YjbR protein from Alphaproteobacteria, the target (possibly one domain of it): MATDKDLRRLALDLEGTTEAPHFDRTAFKVARIYVTLAPDRKTANFMFTPEEQEFKCMLAPEAFAPVPNAWGKRGATTAILAKLKVAELKSALETAYQHALPKKPKRRQKS
Starting minibinder, 93 residues: SIVDRLKRGVRYLKKVINSNIEEDPVKQKLKIKAEIKELEKKVDKNKKKMTKKEVKEIKKDLQEAQDKIDAAYKKYRQKLKAAGLWEEYMKNN

Predicted structure:
Amino acid sequence: MATDKDLRRLALDLEGTTEAPHFDRTAFKVARIYVTLAPDRKTANFMFTPEEQEFKCMLAPEAFAPVPNAWGKRGATTAILAKLKVAELKSALETAYQHALPKKPKRRQKS
Amino acid sequence: SIVDRLKRGVRYLKKVINSNIEEDPVKQKLKIKAEIKELEKKVDKNKKKMTKKEVKEIKKDLQEAQDKIDAAYKKYRQKLKAAGLWEEYMKNN
Repeated sequence: MATDKDLRRLALDLEGTTEAPHFDRTAFKVARIYVTLAPDRKTANFMFTPEEQEFKCMLAPEAFAPVPNAWGKRGATTAILAKLKVAELKSALETAYQHALPKKPKRRQKS
Repeated sequence: SIVDRLKRGVRYLKKVINSNIEEDPVKQKLKIKAEIKELEKKVDKNKKKMTKKEVKEIKKDLQEAQDKIDAAYKKYRQKLKAAGLWEEYMKNN
């Protein structure tokens, strides 16, 4: 089952990801933060879309739940790492990461 | 409703398949097939809240999703074999 060390390793393997403190959490970011580790490093908050959140929570309600605040209404989702296989953690990271990437410009270049 | 949630889940799954099929269909195949199986379990668990037509339509959509990921897998494997890269890919994956 997954650990905080697995999360850090897998997140940093995603191109462009940086790690930084975010309040009392540890954040992983590209264009924006897509996952944070809780202070106790047992749960993580994923920045999913509401559609991604609904899907993950429907399939694995024992591992995923909406964050119980306004961020949760916008898709922020808490995962219990000990309830995830490493492959499921990798999938969740890739899901949030892809959503956090900048969109390709409509034009060739913007200065 | 549960019917609407299941329909949205299947639609989302098809969208994910379409968006990711080019990247790595071998790894995606295992993930997607597991998700299809879980959706089928949810349909079966909730059959009493659904019409027979609704169950049939959702299961047809799930079969289409499974056929798509299977086809993408075969196409990707064929491309790698033609390029002489399949054995190396399998060692690393």

Where does the binder sit? It uses its first two helices. The target offers mainly two helical stretches, Glu51 to Leu59 and Glu88 to Gln98, with nearby loop residues such as Leu101 and Lys104. They mix greasy surface with charges of both signs.

On binder helix 1, Tyr12 lies against target Glu51, Glu52 and Phe55, and Leu13 also covers Phe55. Arg8 and Lys15 form salt bridges with target Glu54 and Glu51. On binder helix 2, Glu35 and Leu39 cover target Leu59, with Glu35 also reaching Phe55 and Leu39 reaching Met58. The Lys42 side chain hydrogen-bonds to the backbone of Met58. Lys31 meets Ser91 but sits near the like-charged Lys56, as Lys27 does near Lys90.

Structures and outcomes here are all computed: each verdict reports how a structure prediction model sees the interface, not a laboratory measurement.

What do Leu6 to Met, Ser19 to Glu and Pro25 to Leu do together?
Prediction: binding is stronger, and this design becomes the current lead. Position 6 stays at the fringe of target Met58, and positions 19 and 25 have no steady target contact before or after. The gains are elsewhere: binder Arg5 now covers Met58, and Asp24 forms a salt bridge with target Lys104. Which mutation helps is unresolved.

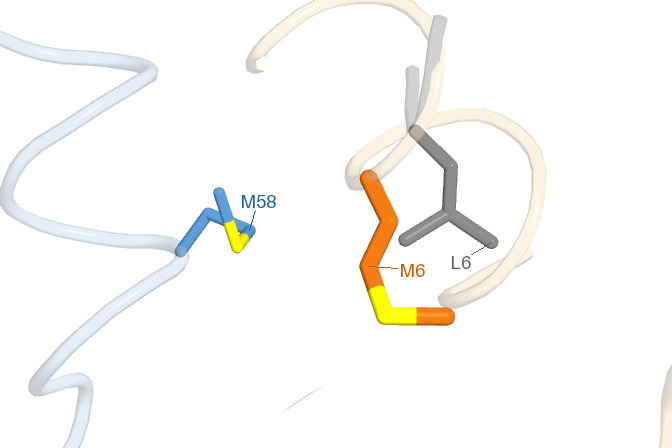
Leu6 to Met beside target Met58, with the old side chain gray, the new one orange and the target blue. In every panel, a dashed line is a polar contact in that particular model; only those that persist from model to model count as bonds in the text.

Can Leu13, on helix 1, become Phe?
Prediction: the mutation is very harmful, and the lead stays. Leu13 rests on target Phe55; with Phe13 the model has no trusted placement for the binder. Both side chains are greasy, so the larger ring may simply be too bulky here.

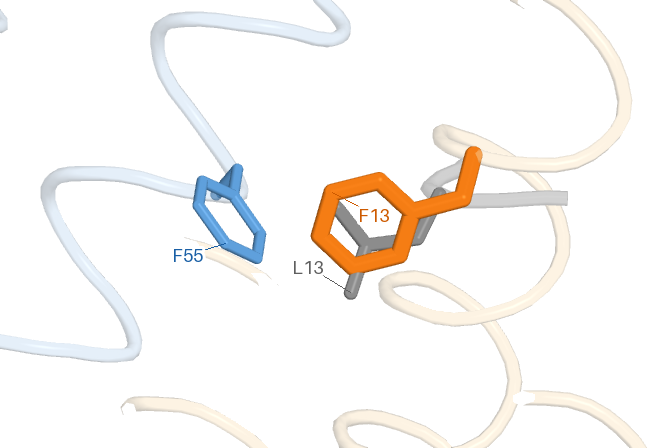
Leu13 to Phe near target Phe55.

Does Glu35 to Asp, which keeps the negative charge, preserve the interface?
Prediction: the effect is strongly negative, so the lead is kept. In the lead, Glu35 covers target Phe55 and forms a salt bridge with Lys56. Asp35 still touches Phe55 but loses the salt bridge, probably because its side chain is shorter. The contacts of Arg5 with Met58 and Asp24 with Lys104 vanish too.

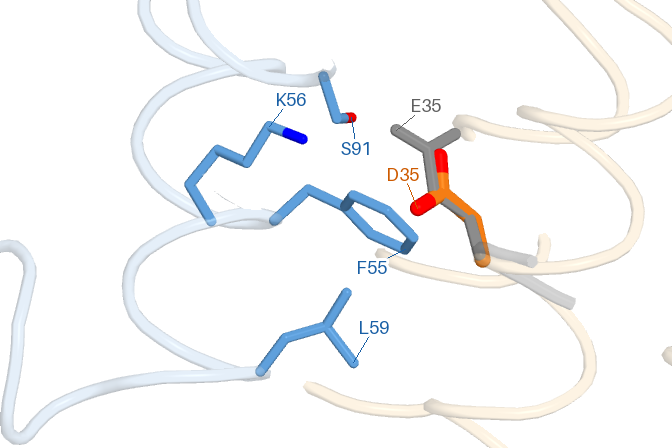
Glu35 to Asp, with target Phe55, Lys56, Leu59 and Ser91.

What if Met6 returns to Leu while Glu38 becomes Lys and Leu39 becomes Ile?
Prediction: binding is much weaker, and the lead is unchanged. Before the mutations, Glu38 lies on target Leu59 and Leu39 on Met58 and Leu59, while Met6 is marginal. Afterwards the binder's placement is too uncertain to read. The three mutations can't be separated here.

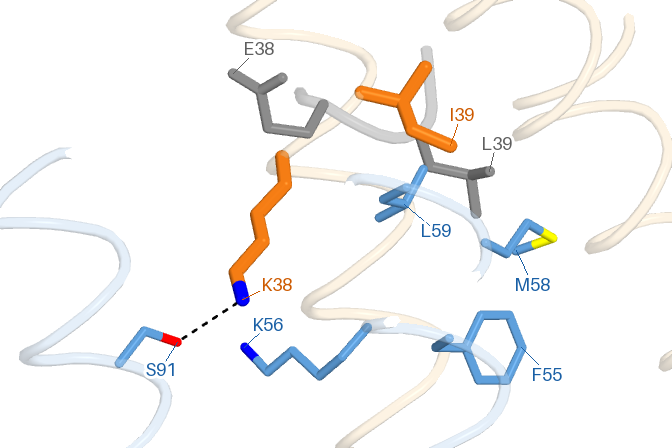
Leu39 to Ile and Glu38 to Lys, with target Phe55, Lys56, Met58, Leu59 and Ser91.

Does the Glu38 to Lys and Leu39 to Ile pair fare differently alongside Glu19 to Asp?
Prediction: binding is again greatly reduced, and the lead remains. Position 19 has no steady target contact in the lead, and no reliable arrangement emerges for the variant. Since the pair fails in both settings, it is the likelier source of trouble, though neither half is tested alone.

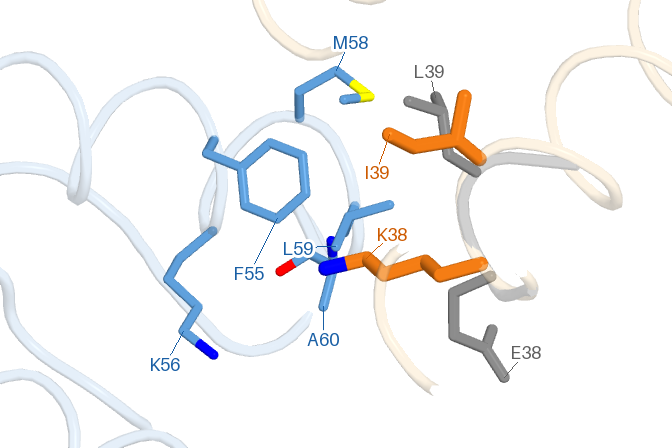
Leu39 to Ile and Glu38 to Lys laid onto the earlier design's pose, with target Phe55, Lys56, Met58, Leu59 and Ala60.

How does the lead respond to Tyr12 to Leu, Asn18 to Glu and Glu23 to Asp?
Prediction: this combination is very harmful and is not carried forward. Tyr12 is the only one of the three with substantial contacts, against target Glu51, Glu52 and Phe55; Glu23 only grazes Arg107. Leu12 lacks the aromatic ring, a plausible reason for the loss, but the model gives no dependable pose to confirm it.

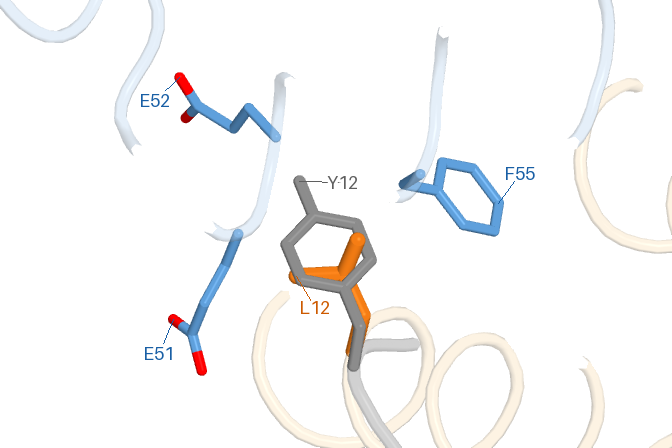
Tyr12 to Leu laid onto the earlier design's pose, with target Glu51, Glu52 and Phe55.

Asn20 sits in the loop between helices 1 and 2; what does Asn20 to Leu do?
Prediction: the mutation is helpful, and it gives a new current lead. Neither Asn20 nor Leu20 steadily touches the target. Binder Gln28 does gain a hydrogen bond to target Gln98, but the contacts don't show how position 20 brings that about.

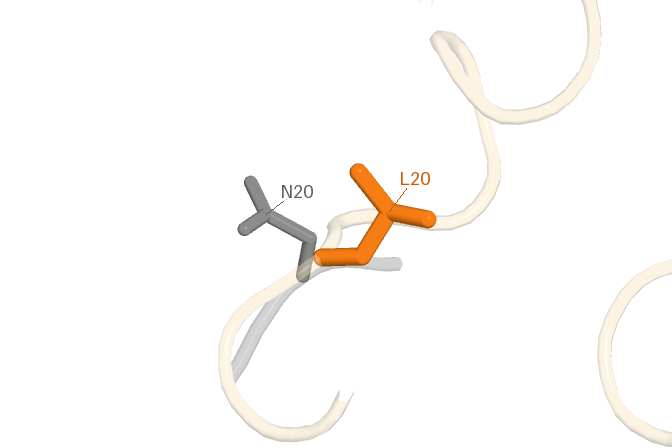
Asn20 to Leu, with no target residue close enough to be drawn.

On helix 2, what follows from Glu23 to Asp with Gln28 to Phe?
Prediction: binding is improved, and the pair enters the lead. Asp23 forms a salt bridge with target Lys104, which Glu23 only brushes. Phe28 gives up the hydrogen bond to Gln98 but covers Tyr97, Gln98 and Leu101, a surface where a greasy ring plausibly suits. Lys31 gains hydrogen bonds to Thr95 and Gln98, and Glu35 gains one to Thr95. The two mutations share the credit.

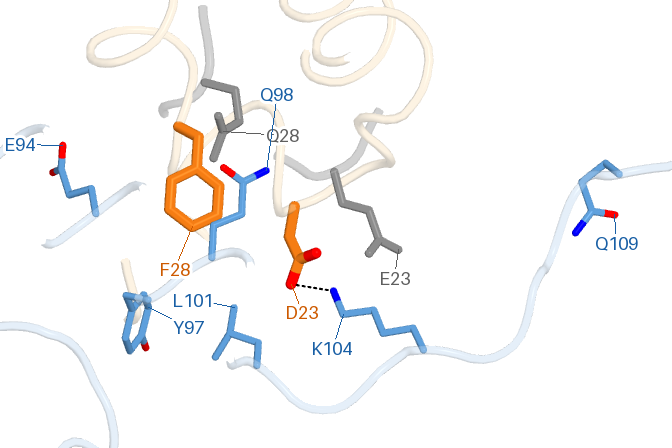
Gln28 to Phe and Glu23 to Asp, with target Glu94, Tyr97, Gln98, Leu101, Lys104 and Gln109.

Does Glu64 to Lys matter, out on helix 3?
Prediction: the effect is negative, so the lead stands. Position 64 has no steady target contact with either residue. The mutation reverses a charge, but the contacts don't explain the loss.

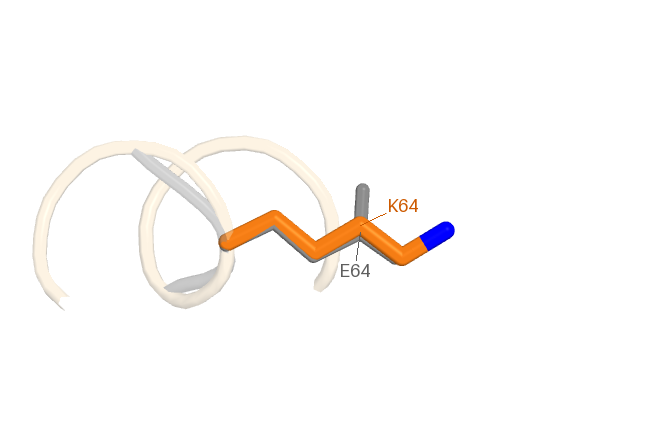
Glu64 to Lys, with no target residue close enough to be drawn.

Can helix 2 take Lys29 to Phe, Ala34 to Glu and Glu40 to Asp at once?
Prediction: binding is much weaker, and the lead is retained. None of the three positions steadily meets the target, before or after. Even so, the Asp23 salt bridge with Lys104 disappears, as do the hydrogen bonds from Lys31 to Gln98 and Glu35 to Thr95. The culprit can't be singled out.

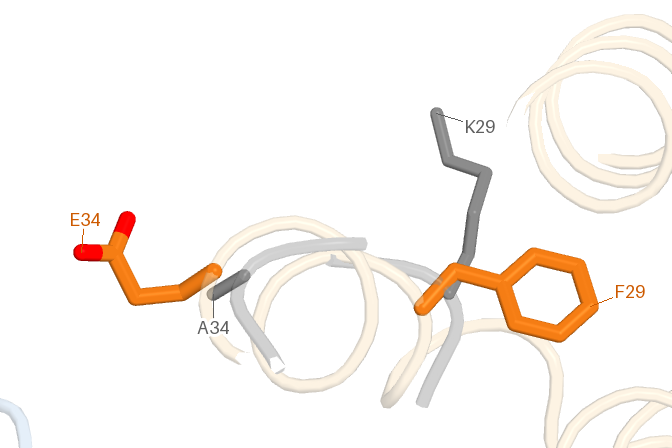
Lys29 to Phe and Ala34 to Glu, with no target residue close enough to be drawn.

What happens with Glu22 to Lys, Leu30 to Asp and Ala34 to Glu?
Prediction: the combination is harmful, leaving the lead as it is. Asp30 comes near target Lys90 and Glu94, and Glu34 now lies on Ala87. But the binder shifts, and the Asp23 salt bridge with Lys104 is lost along with Lys31's contacts to Ser91 and its hydrogen bond to Thr95. New contacts evidently don't make up for the old ones.

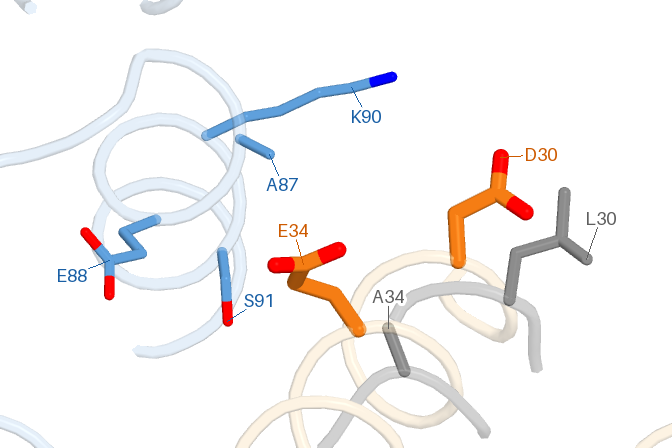
Ala34 to Glu and Leu30 to Asp, with target Ala87, Glu88, Lys90 and Ser91.

What if three polar contacts change together: Arg8 to Ala, Glu35 to Leu and Lys42 to Ser?
Prediction: binding is greatly reduced, and the lead holds. Arg8 has a salt bridge with target Glu54, Glu35 has one with Lys56 plus hydrogen bonds to Ser91 and Thr95, and the Lys42 side chain bonds to the backbone of Met58. Ala8 and Leu35 can't replace those charges, a likely factor, though the variant's pose is unreliable.

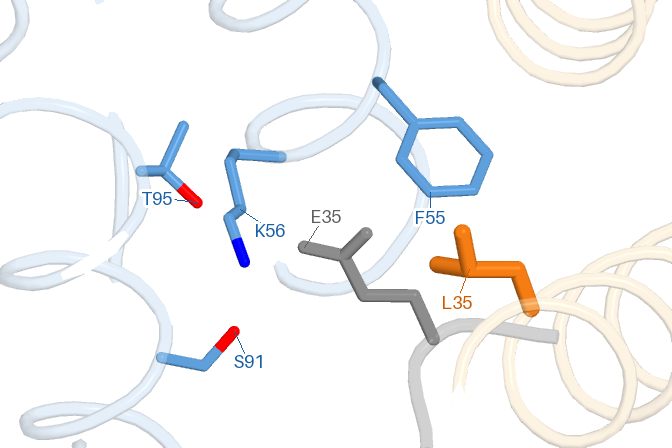
Glu35 to Leu, with target Phe55, Lys56, Ser91 and Thr95.

Is Gln a fair substitute for Lys31?
Prediction: the mutation is very harmful, so Lys31 stays in the lead. Gln31 still touches target Ser91 and hydrogen-bonds to Thr95, but loses Glu94 and Gln98. Gln is shorter and uncharged, which may explain this. Asp23's salt bridge, Phe28's contact with Tyr97 and Glu35's bond to Thr95 go as well.

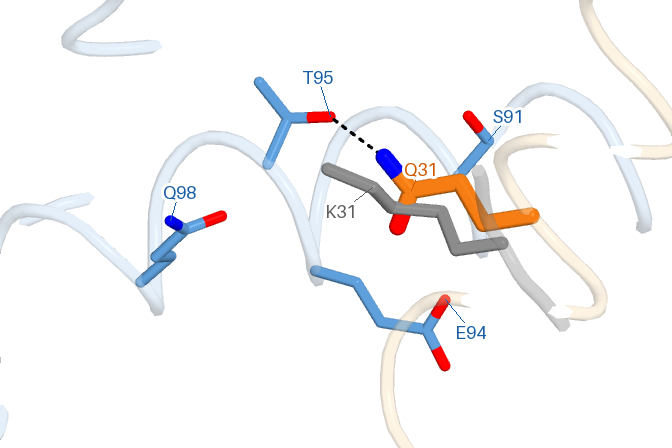
Lys31 to Gln, with target Ser91, Glu94, Thr95 and Gln98.

How do Lys15 to Met, Phe28 to Ala and Glu38 to Asn fare together?
Prediction: the effect is strongly negative, and the lead is untouched. At stake are Lys15's salt bridge with target Glu51, Phe28's cover over Tyr97, Gln98 and Leu101, and Glu38's contact with Leu59. Ala28 is far too small to cover that patch, but the blame can't be divided.

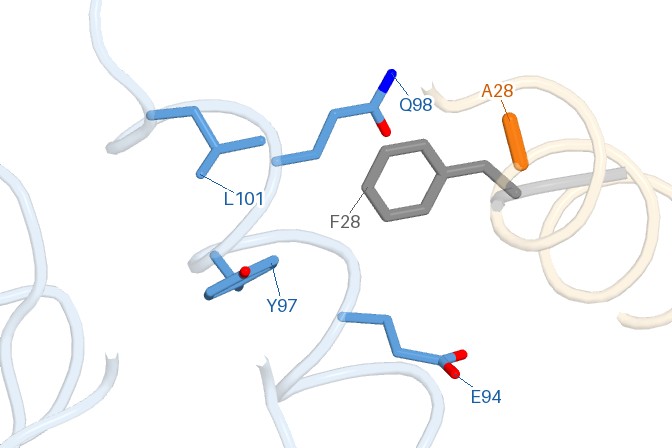
Phe28 to Ala laid onto the earlier design's pose, with target Glu94, Tyr97, Gln98 and Leu101.

What does Glu40 to Asp do alone?
Prediction: it is harmless, with binding essentially unchanged, so the lead is not replaced. Position 40 makes no steady target contact either way, and the charge is kept. It is therefore an unlikely sole cause of the earlier loss alongside Lys29 to Phe and Ala34 to Glu.

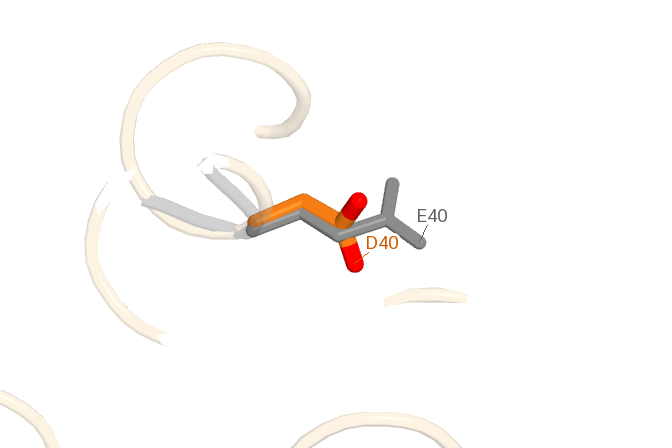
Glu40 to Asp, with no target residue close enough to be drawn.

Can the lead absorb Arg5 to Met, Tyr12 to Arg and Phe28 to His?
Prediction: binding is much weaker, and the lead persists. Arg5 lies on target Met58, Tyr12 on Glu51, Glu52 and Phe55, and Phe28 on Tyr97, Gln98 and Leu101. His28 keeps a ring but a more polar one, and Arg12 has none. Either might hurt; no confident arrangement is left to decide between them.

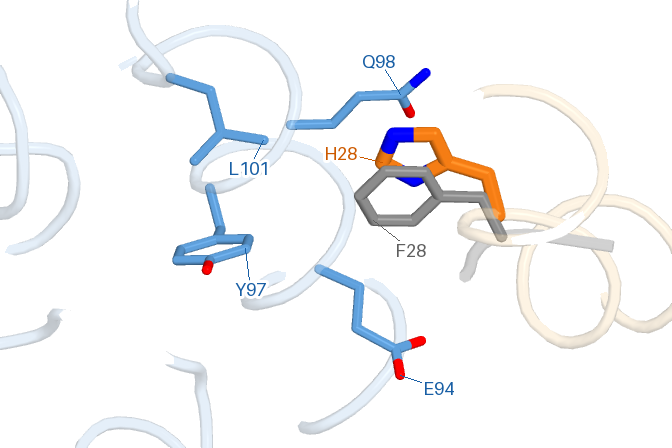
Phe28 to His laid onto the earlier design's pose, with target Glu94, Tyr97, Gln98 and Leu101.

What is the result of Lys14 to Phe, Asp23 to Gly and Glu38 to Gln?
Prediction: the trio is very harmful, and the lead goes on unchanged. Gly23 has no side chain to hold target Lys104, so that salt bridge is gone. Gln38 keeps its contact with Leu59 and removes a like charge near Glu88, yet this doesn't rescue the design. Position 14 never steadily touches the target.

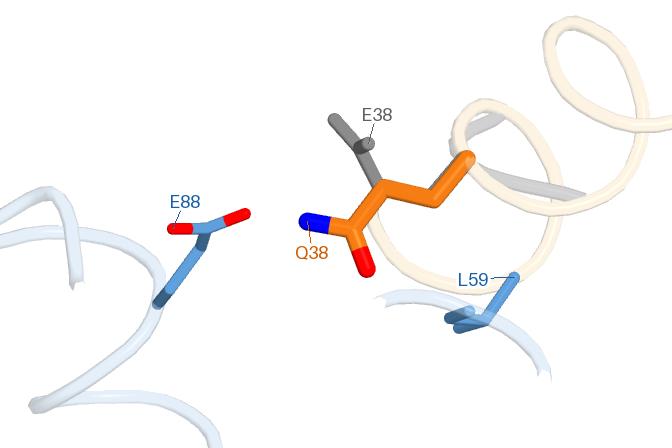
Glu38 to Gln, with target Leu59 and Glu88.

And Glu22 to Lys with Leu30 to Asp, this time without Ala34 to Glu?
Prediction: binding is reduced, so the lead is kept. Neither position steadily meets the target before or after, and the contacts don't explain the loss. The pair is evidently enough to cause harm without Glu34.

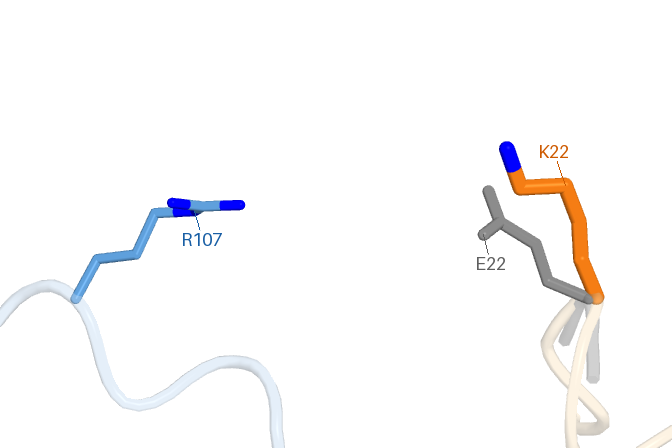
Glu22 to Lys, with target Arg107.

Which design leads overall? It is the start plus Leu6 to Met, Ser19 to Glu, Asn20 to Leu, Glu23 to Asp, Pro25 to Leu and Gln28 to Phe, and its predicted binding is far stronger than the start's.
Final design: SIVDRMKRGVRYLKKVINELIEDDLVKFKLKIKAEIKELEKKVDKNKKKMTKKEVKEIKKDLQEAQDKIDAAYKKYRQKLKAAGLWEEYMKNN

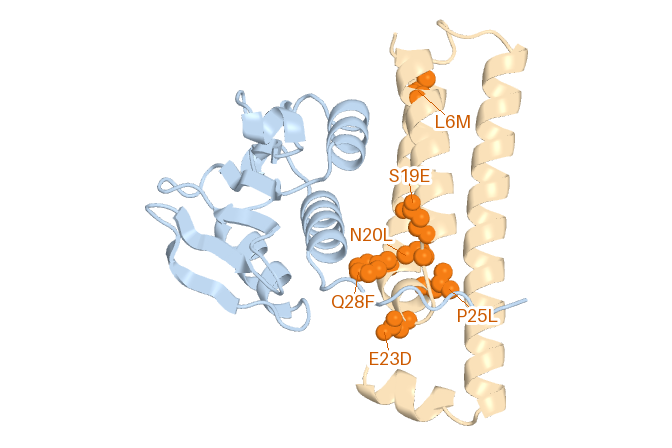
The whole final complex, target pale blue and binder pale orange, with side chains that differ from the start as orange spheres.

What does this target want from a binder? The predictions favor a greasy side chain of the right size at position 13, where Leu outdoes Phe over target Phe55. They favor a long acid at 35, reaching Lys56, and a long positive residue at 31, among Ser91, Glu94, Thr95 and Gln98; Asp35 and Gln31 each fail alone.

Other lessons rest on combined mutations. Keep Tyr12 over Glu51, Glu52 and Phe55, Phe28 over Tyr97, Gln98 and Leu101, and an acid at 23 for Lys104. Glu38 and Leu39 are best left alone, as are the basic residues at 8 and 15, facing Glu54 and Glu51, and Lys42 at the Met58 backbone.

Avoid shortening or neutralizing the charged contacts, and don't assume positions away from the target are free: Glu40 to Asp is harmless, but Glu64 to Lys is not.